The surface that this nanobody covers on a tRNA methyltransferase from Bacillales is mostly helical. Aromatic and aliphatic side chains from both ends of the target chain form a hydrophobic patch, with charged and polar groups alongside.

Target sequence: MKIFENIINHKVSTITTEELLKYAKQFQISINQTQAKQIANYLRGKQVNIFQDSERSKIIKEIAKIAGPDTAREVNKLFMQFTK

Starting nanobody: QVQLVESGGGLVQAGGSLRLSCAVSGRTDSIKSIGWFRQAPGKEREFVATIVTKVGLLLYADSVKGRFTISRDTAKNMVFLQMNSLKIEDTALYYCAVGSRLASTDSGGYDDIDYWGQGTQVTVSS

A model of the two together, with the target as the first chain:
Amino acid sequence: MKIFENIINHKVSTITTEELLKYAKQFQISINQTQAKQIANYLRGKQVNIFQDSERSKIIKEIAKIAGPDTAREVNKLFMQFTK
Amino acid sequence: QVQLVESGGGLVQAGGSLRLSCAVSGRTDSIKSIGWFRQAPGKEREFVATIVTKVGLLLYADSVKGRFTISRDTAKNMVFLQMNSLKIEDTALYYCAVGSRLASTDSGGYDDIDYWGQGTQVTVSS
């Protein structure tokens, strides 16, 4: 079992709107409160493994639908730093 | 090839503070995550706090958020856990742990926890 990966994946699956806005500010990713709420709702309750390419891609596609392709690209760059 | 030595544990009254230290030695250049875990008697070991080293992301368990702060002194190869507003429920053996790519035979490139320290006891009294 990948304990550190599980900690990160658990945070993704339980992230709140408030936390998502905090991390977006920390990493200079453009997301407003409405978009953050929609993304958090999409992620809540899913057993997501961002360390698997196909699962990560599904999340990035959904972020592009909610917040646009530029924001999705920024989030993807951040995820790639975690998974390298 | 990584060694972890915790220190700073002790007996403290509820509401008090302690600062735990983890001295990290050996091959530290491949460490991807470093963090603190704890185990109370009769309970499973649980996550406390971690640094995802490449991006500087700090993650905390909900039970300690706002009270504990993890930090790192890269020049001294030290990781710290500042524990404030201690509660009786924080009583546990506290472990430092690292994940790296040293055991890269699986997908993802390393084991979850490659190395554990011996632990340092924190006892919070009323």

All structures here are computed, so every effect on binding is a prediction rather than a measurement. Numbering is sequential along each chain and follows no antibody scheme. Target residues are marked as such; all others belong to the binder.

At the start, framework F37 and F47 cover target I7, while S33, F37, T50 and I113 surround target F4. In CDR2, V52, V55 and L57 meet target F82, and L59 lies against target I8 and K11.

## Trial 1: CDR2 and CDR3

With L59R+V98T+R101L+G108Y, predicted binding deteriorates sharply against the starting design. R101L removes a hydrogen bond to the backbone of target K84, and L59R brings a positive charge to a position beside target K11. Either could be costly, but the variant cannot be placed reliably, so its contacts are unknown.

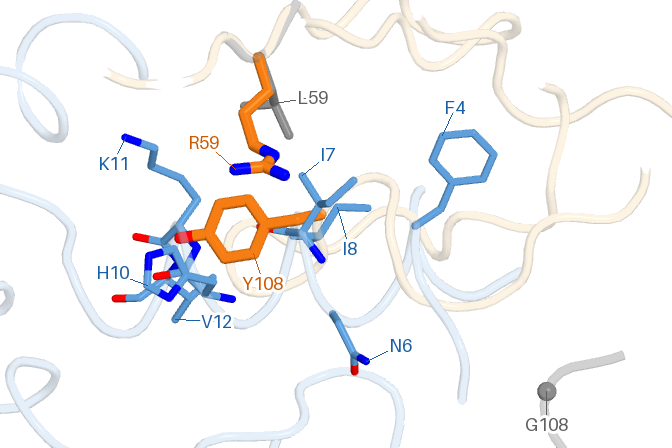
L59R and G108Y, laid onto the earlier pose near target I7, I8 and K11, with old side chains gray, new ones orange and target residues blue. Dashes in these pictures mark polar contacts in a single prediction; the discussion ignores those that don't recur across predictions.

## Trial 2: Positions 59 and 112

The model reports greatly impaired binding for L59Y+D112L. D112 rests against target K2 and I3 and hydrogen-bonds to the latter's backbone, which a leucine side chain cannot do. Tyrosine also needs more room than L59. No dependable pose emerges to test either explanation, and the starting design stays.

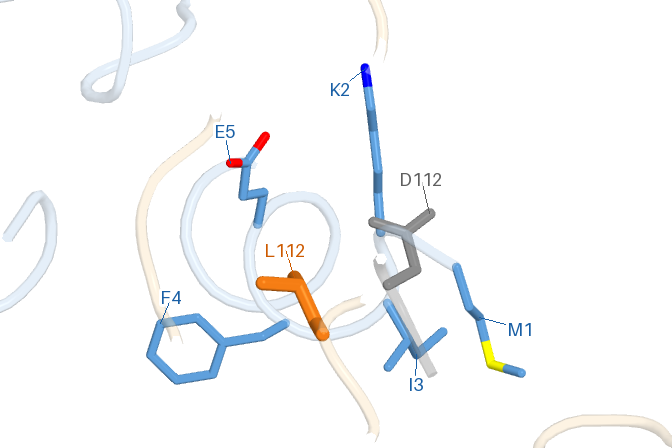
D112L beside target M1, K2 and I3.

## Trial 3: Positions 33 and 56

The S33M+G56N variant, modelled with the target, appears to be a stronger binder. Serine touches only target F4, whereas the longer, nonpolar methionine also reaches target I8. Position 56 goes from grazing target Q26 to making a backbone hydrogen bond with it, and L58 gains one with target Y23. These gains seem to outweigh the contacts lost by K32 with target K84 and by V55 with target F82. Both substitutions are carried forward.

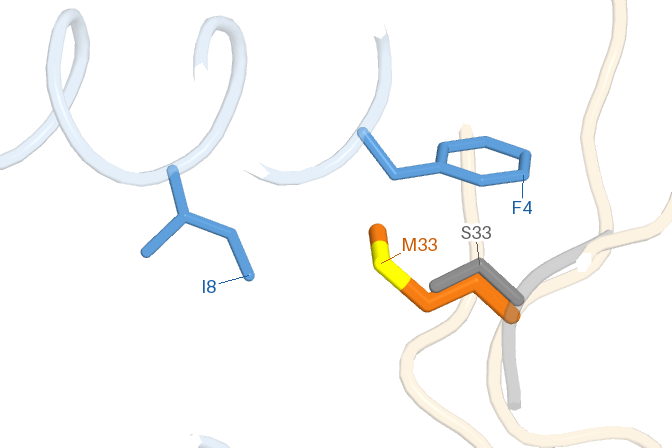
S33M with target F4 and I8.

## Trial 4: Two CDR3 positions

A103K+G108S is predicted to be essentially affinity-neutral. Lysine, like alanine, only brushes target E5, F51 and T83, and its charge forms no salt bridge with the glutamate. Position 108 loses a marginal contact with target K2. Both sites look peripheral, and the pair is not adopted here.

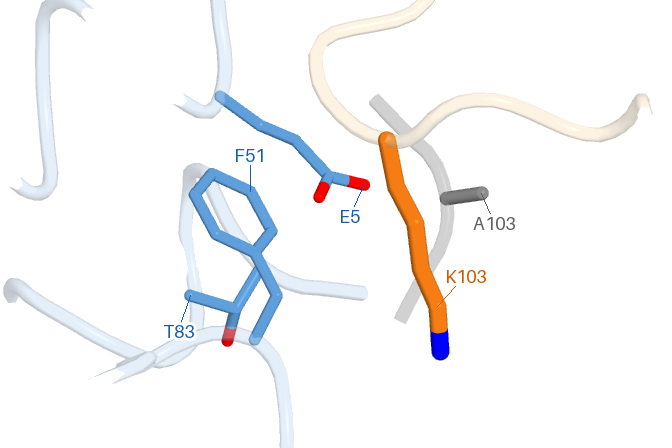
A103K near target E5, F51 and T83.

## Trial 5: Position 33 and CDR3

With M33A+L102T+A103K+G108S, computed binding improves over the best design so far. Alanine keeps target F4 but gives up target I8, and the three new CDR3 residues make no lasting contact. The binder shifts: T50 meets target F4, V52 meets target I8 and K32 meets target M1, while D112 loses its hydrogen bonds to target M1 and I3.

A smaller residue at 33 may let its neighbours settle onto the patch. The previous trial suggests that M33A or L102T matters, but nothing separates them. All four substitutions are kept.

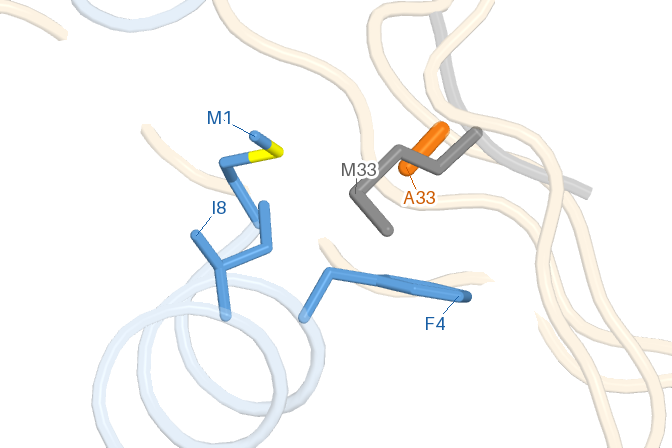
M33A with target M1, F4 and I8.

## Trial 6: Charge and shape in CDR3

For V98L+G99P+R101E+Y110D, the model gives impaired binding. R101 now forms a salt bridge with target E5 and a hydrogen bond to the backbone of target T83. Glutamate loses both and may be repelled by target E5. Proline adds packing on target M1 and F4, apparently too little to compensate, while L98 and D110 make no steady contact.

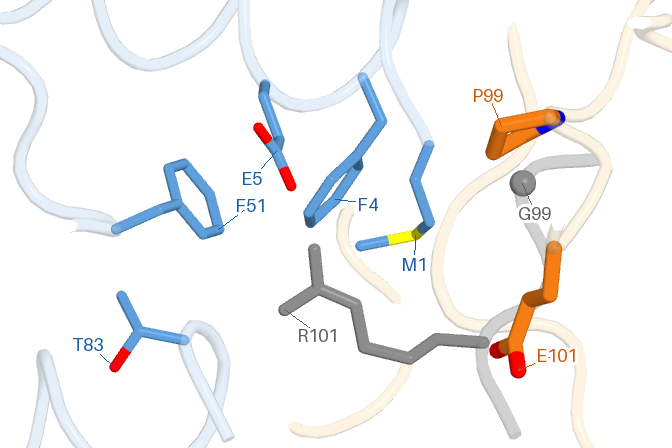
G99P and R101E with target M1, F4, E5 and T83.

## Trial 7: CDR1 and CDR2

Modelled in complex, I34Y+T50D+V55M+L57Y looks like a much weaker binder. Y57 adds a hydrogen bond to target Y23 and reaches target F82, but M55 loses that phenylalanine, and V52 and L59 both leave target I8. T50D sets a carboxylate against the ring of target F4, where shedding water is probably expensive. Position 34 remains marginal.

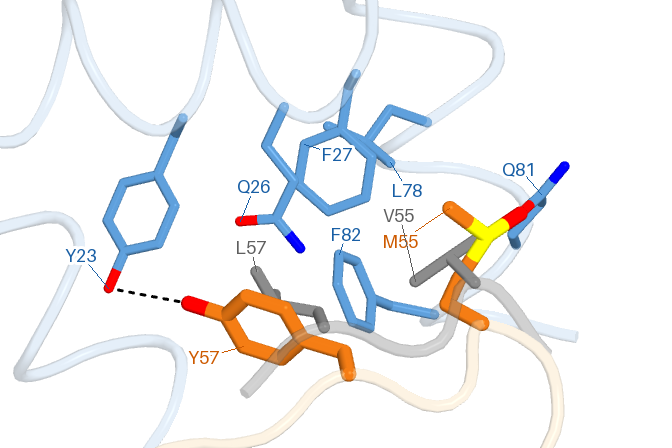
V55M and L57Y among target Y23, F27, L78, Q81 and F82.

## Trial 8: Positions 32 and 55

K32N+V55I is predicted to enhance affinity. Isoleucine retains valine's contacts with target F27, L78, Q81 and F82, and its extra carbon may fill this largely nonpolar site better while preserving the branched shape. N32 stays on target M1 but lacks lysine's hydrogen bond to target K84. Nearby, K54 gains target F82 and L59 loses target I8. Both substitutions are carried forward, their separate shares unknown.

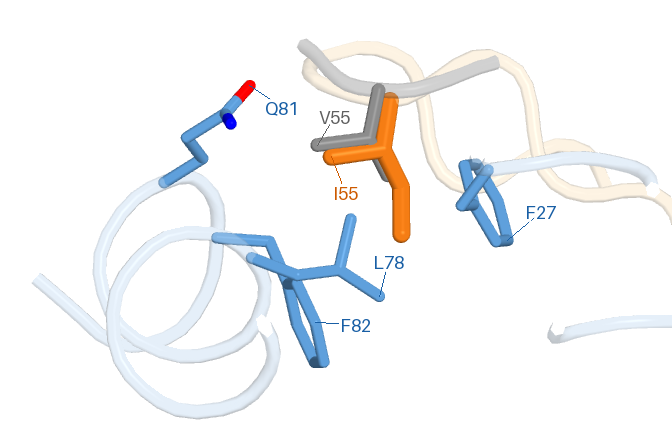
V55I with target F27, L78, Q81 and F82.

## Trial 9: Tyrosines and charges

With T50Y+I55Y+D112R+D114N, predicted binding falls far below that of the best design so far. Tyrosines may be too bulky where T50 meets target F4 and I55 meets target F27 and F82. D114N neutralizes a side chain that hydrogen-bonds to the backbone of target M1, K2 and I3. The variant has no trustworthy pose, so these reasons remain conjecture.

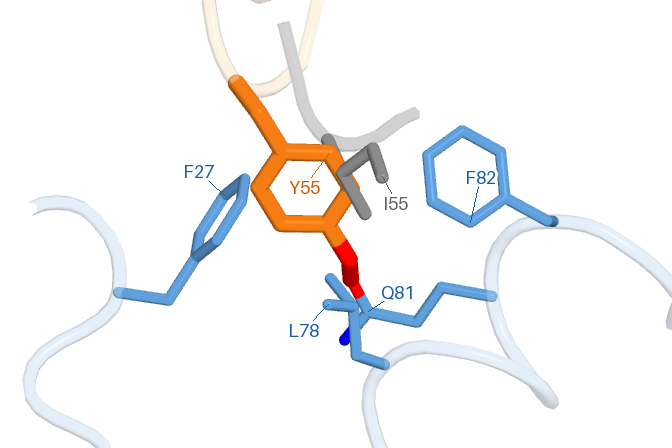
I55Y with target F27, L78, Q81 and F82.

## Trial 10: Positions 58 and 59

The model returns impaired binding for L58P+L59F. Phenylalanine lies on target K11 as leucine does, adding no partner. Proline drops a faint contact with target Y23, and D114 loses its hydrogen bond to target K2. Proline's constrained backbone may disturb CDR2, though these small contact changes do not settle the cause.

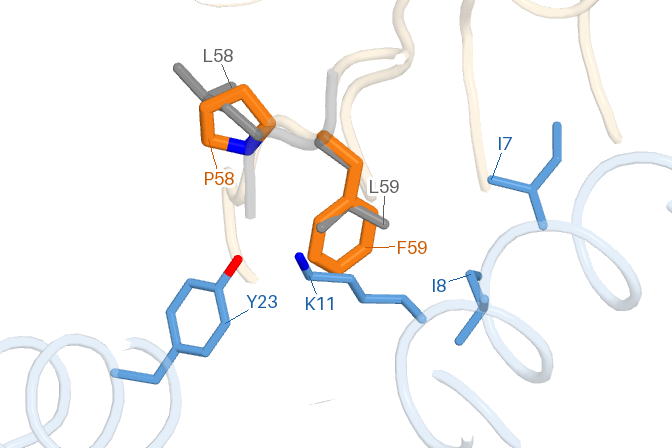
L58P and L59F near target I7, I8, K11 and Y23.

## Trial 11: Positions 50 and 97

The modelled T50V+A97R variant seems a weaker binder. Both positions stay on target F4, and arginine also reaches target I3. However, I113 and D114 lose hydrogen bonds to the backbone of target M1 and K2, respectively, and K54 leaves target F82. A long, charged side chain may crowd the site that receives the target's N-terminus.

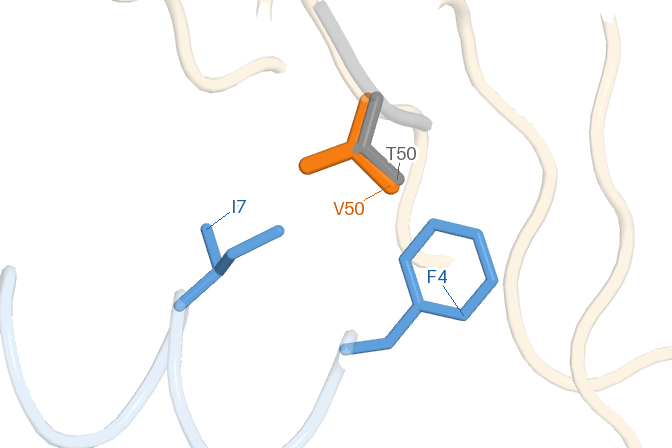
T50V beside target F4 and I7.

## Trial 12: Positions 59 and 110

L59A+Y110H is computed to reduce affinity greatly. Alanine only grazes target K11, where leucine packs, and position 110 trades target K84 for a backbone hydrogen bond with target M1. The binder moves, separating F37 from target I7, N32 from target M1 and K54 from target F82. New contacts, including L57 on target K11, apparently do not make up the loss.

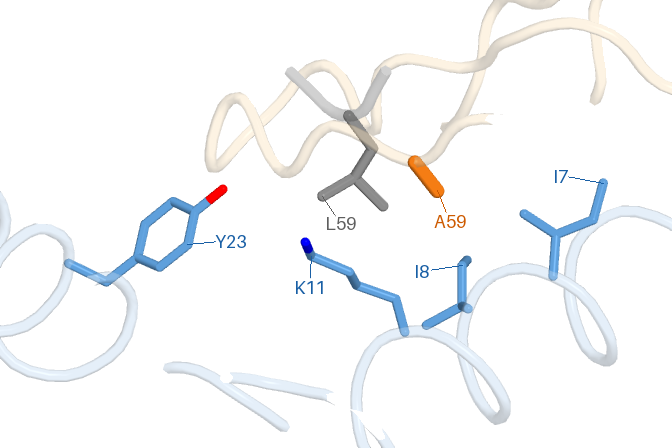
L59A near target I7, I8 and K11.

## Trial 13: Positions 35 and 98

With G35L+V98A, binding is expected to deteriorate relative to the best design so far. Both original residues lightly touch target F4. Leucine only skims target F4 and I7, and alanine loses contact. In the shifted pose, F37 and T50 both come off target F4, suggesting that bulk at 35 obstructs its neighbours' packing.

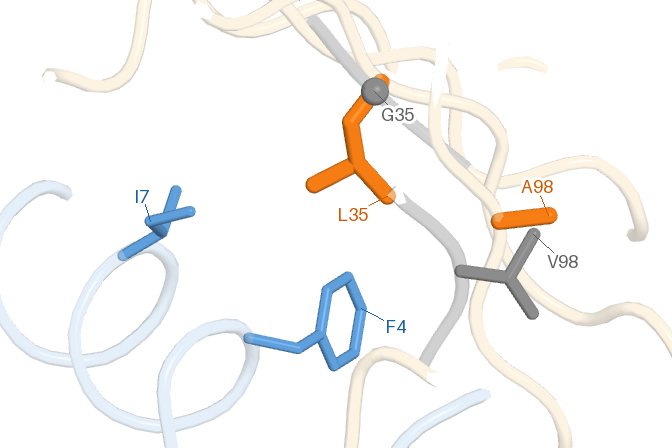
G35L and V98A with target F4 and I7.

## Trial 14: Positions 58 and 101

For L58F+R101I, the model indicates severely impaired binding. Isoleucine packs against target F4 and F51, but forfeits arginine's salt bridge to target E5 and hydrogen bond to target T83. F58 gains a backbone hydrogen bond to target Y23, while the pose changes and V52 leaves target I8. Nonpolar contact at 101 seems a poor replacement for the polar links.

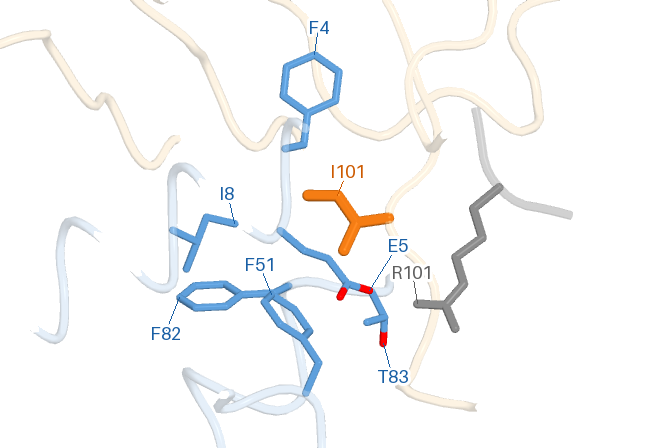
R101I near target F4, E5, F51 and T83, with the old binder laid onto the new pose.

## Trial 15: Across the three CDRs

In the modelled complex, I34L+I55V+N56D+G99S appears to bind far more weakly. Valine keeps isoleucine's partners, D56 makes a backbone hydrogen bond to target Q26, and L34 stays marginal. Serine packs against target F4, while I113 and D114 lose their hydrogen bonds to target M1, possibly because a side chain at 99 intrudes. K54 also leaves target F82. The contacts only partly explain so large a decline.

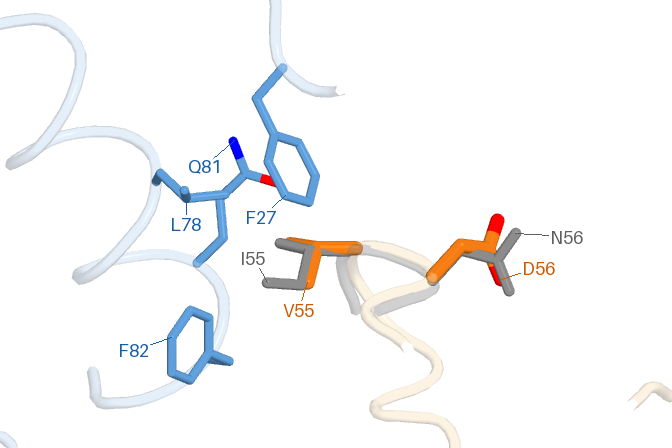
I55V and N56D with target F27, L78, Q81 and F82.

## Trial 16: Side chains and backbone freedom

N32K+L59N+S100P+D114G is predicted to be strongly affinity-reducing. Glycine erases D114's hydrogen bonds to the backbone of target M1, K2 and I3, a plausible major cost, and proline loses a light touch on target M1. The pose shifts and R101 releases target T83. K32 and N59 gain hydrogen bonds to target K84 and I7, respectively, without rescuing the variant.

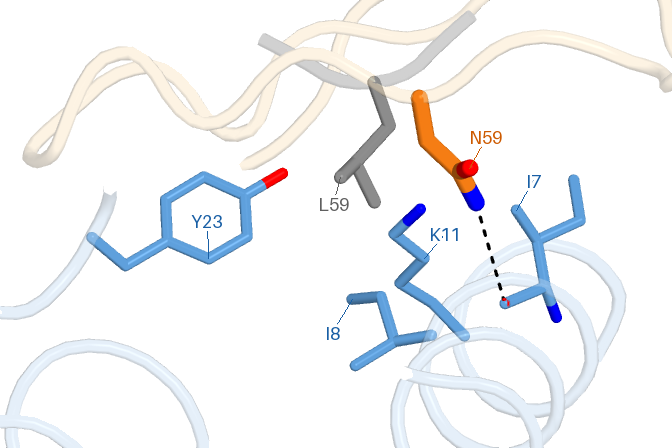
L59N beside target I7, I8 and K11.

## Trial 17: Aromatic rings in CDR2

With L57F+L59Y, computed binding drops steeply from the best design so far. Position 57 keeps target Y23 but exchanges target F27 for target K11, and position 59 moves from that lysine to target I7 and H10. F37 loses target I7 and I55 loses target L78. The larger rings seem to find their partners by displacing the binder.

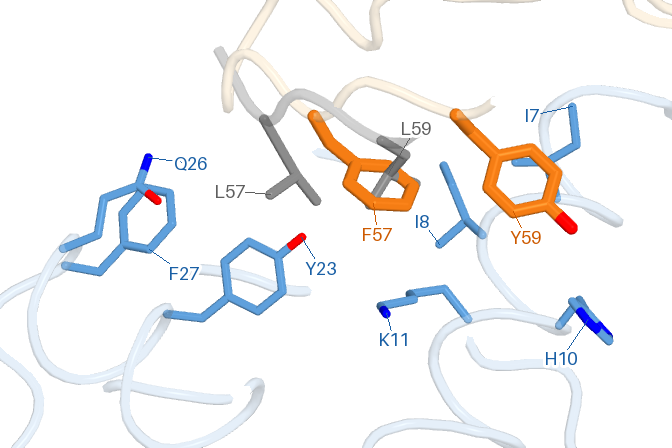
L57F and L59Y among target I7, H10, K11, Y23 and F27.

## Trial 18: Positions 32, 54, 55 and 99

The model yields greatly impaired binding for N32K+K54R+I55V+G99A. Position 32 moves from target M1 to target F4, which A99 also contacts. R54 keeps target Q81 but loses target F82, and valine retains isoleucine's partners. Elsewhere, A97 leaves target F4, V52 leaves target I8 and R101 releases target T83. Crowding around target F4 may contribute.

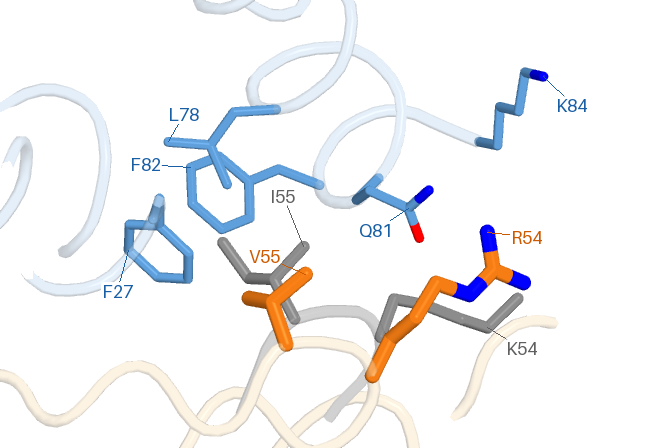
I55V and K54R with target F27, Q81, F82 and K84.

## The resulting design and what the target favors

The best design overall comes from trial 8 and is predicted to bind far better than the start. It carries K32N+S33A+V55I+G56N+L102T+A103K+G108S.

Final sequence: QVQLVESGGGLVQAGGSLRLSCAVSGRTDSINAIGWFRQAPGKEREFVATIVTKINLLLYADSVKGRFTISRDTAKNMVFLQMNSLKIEDTALYYCAVGSRTKSTDSSGYDDIDYWGQGTQVTVSS

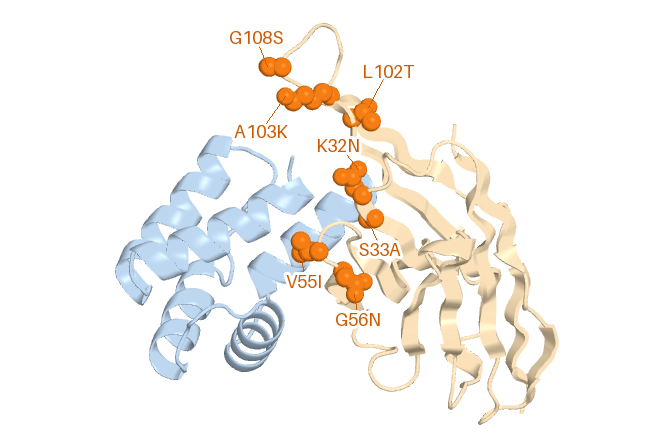
The final complex, with the target pale blue, the binder pale orange and side chains that differ from the start as orange spheres.

Since no substitution is tested alone, preferences at single positions are inferences. The predictions favor a close, largely nonpolar fit over target I3, F4, I7 and I8, built from aromatic F37, F47 and W116 and compact A33, T50, V52 and A97. Against target Y23, F27, L78 and F82, they favor branched aliphatic residues, I55 and L57. Leucine also suits position 59 beside target K11: every variant replacing it fares worse, whether with a smaller, polar, charged or aromatic residue.

Around this core, the predictions favor arginine at 101 for target E5 and T83, and aspartate at 114, aided by the backbone of I113, for the target's N-terminal backbone. They disfavor designs that remove these polar links, put charge against target F4 at 50 or 97, add side chains at G35 or G99, or introduce aromatic bulk into CDR2.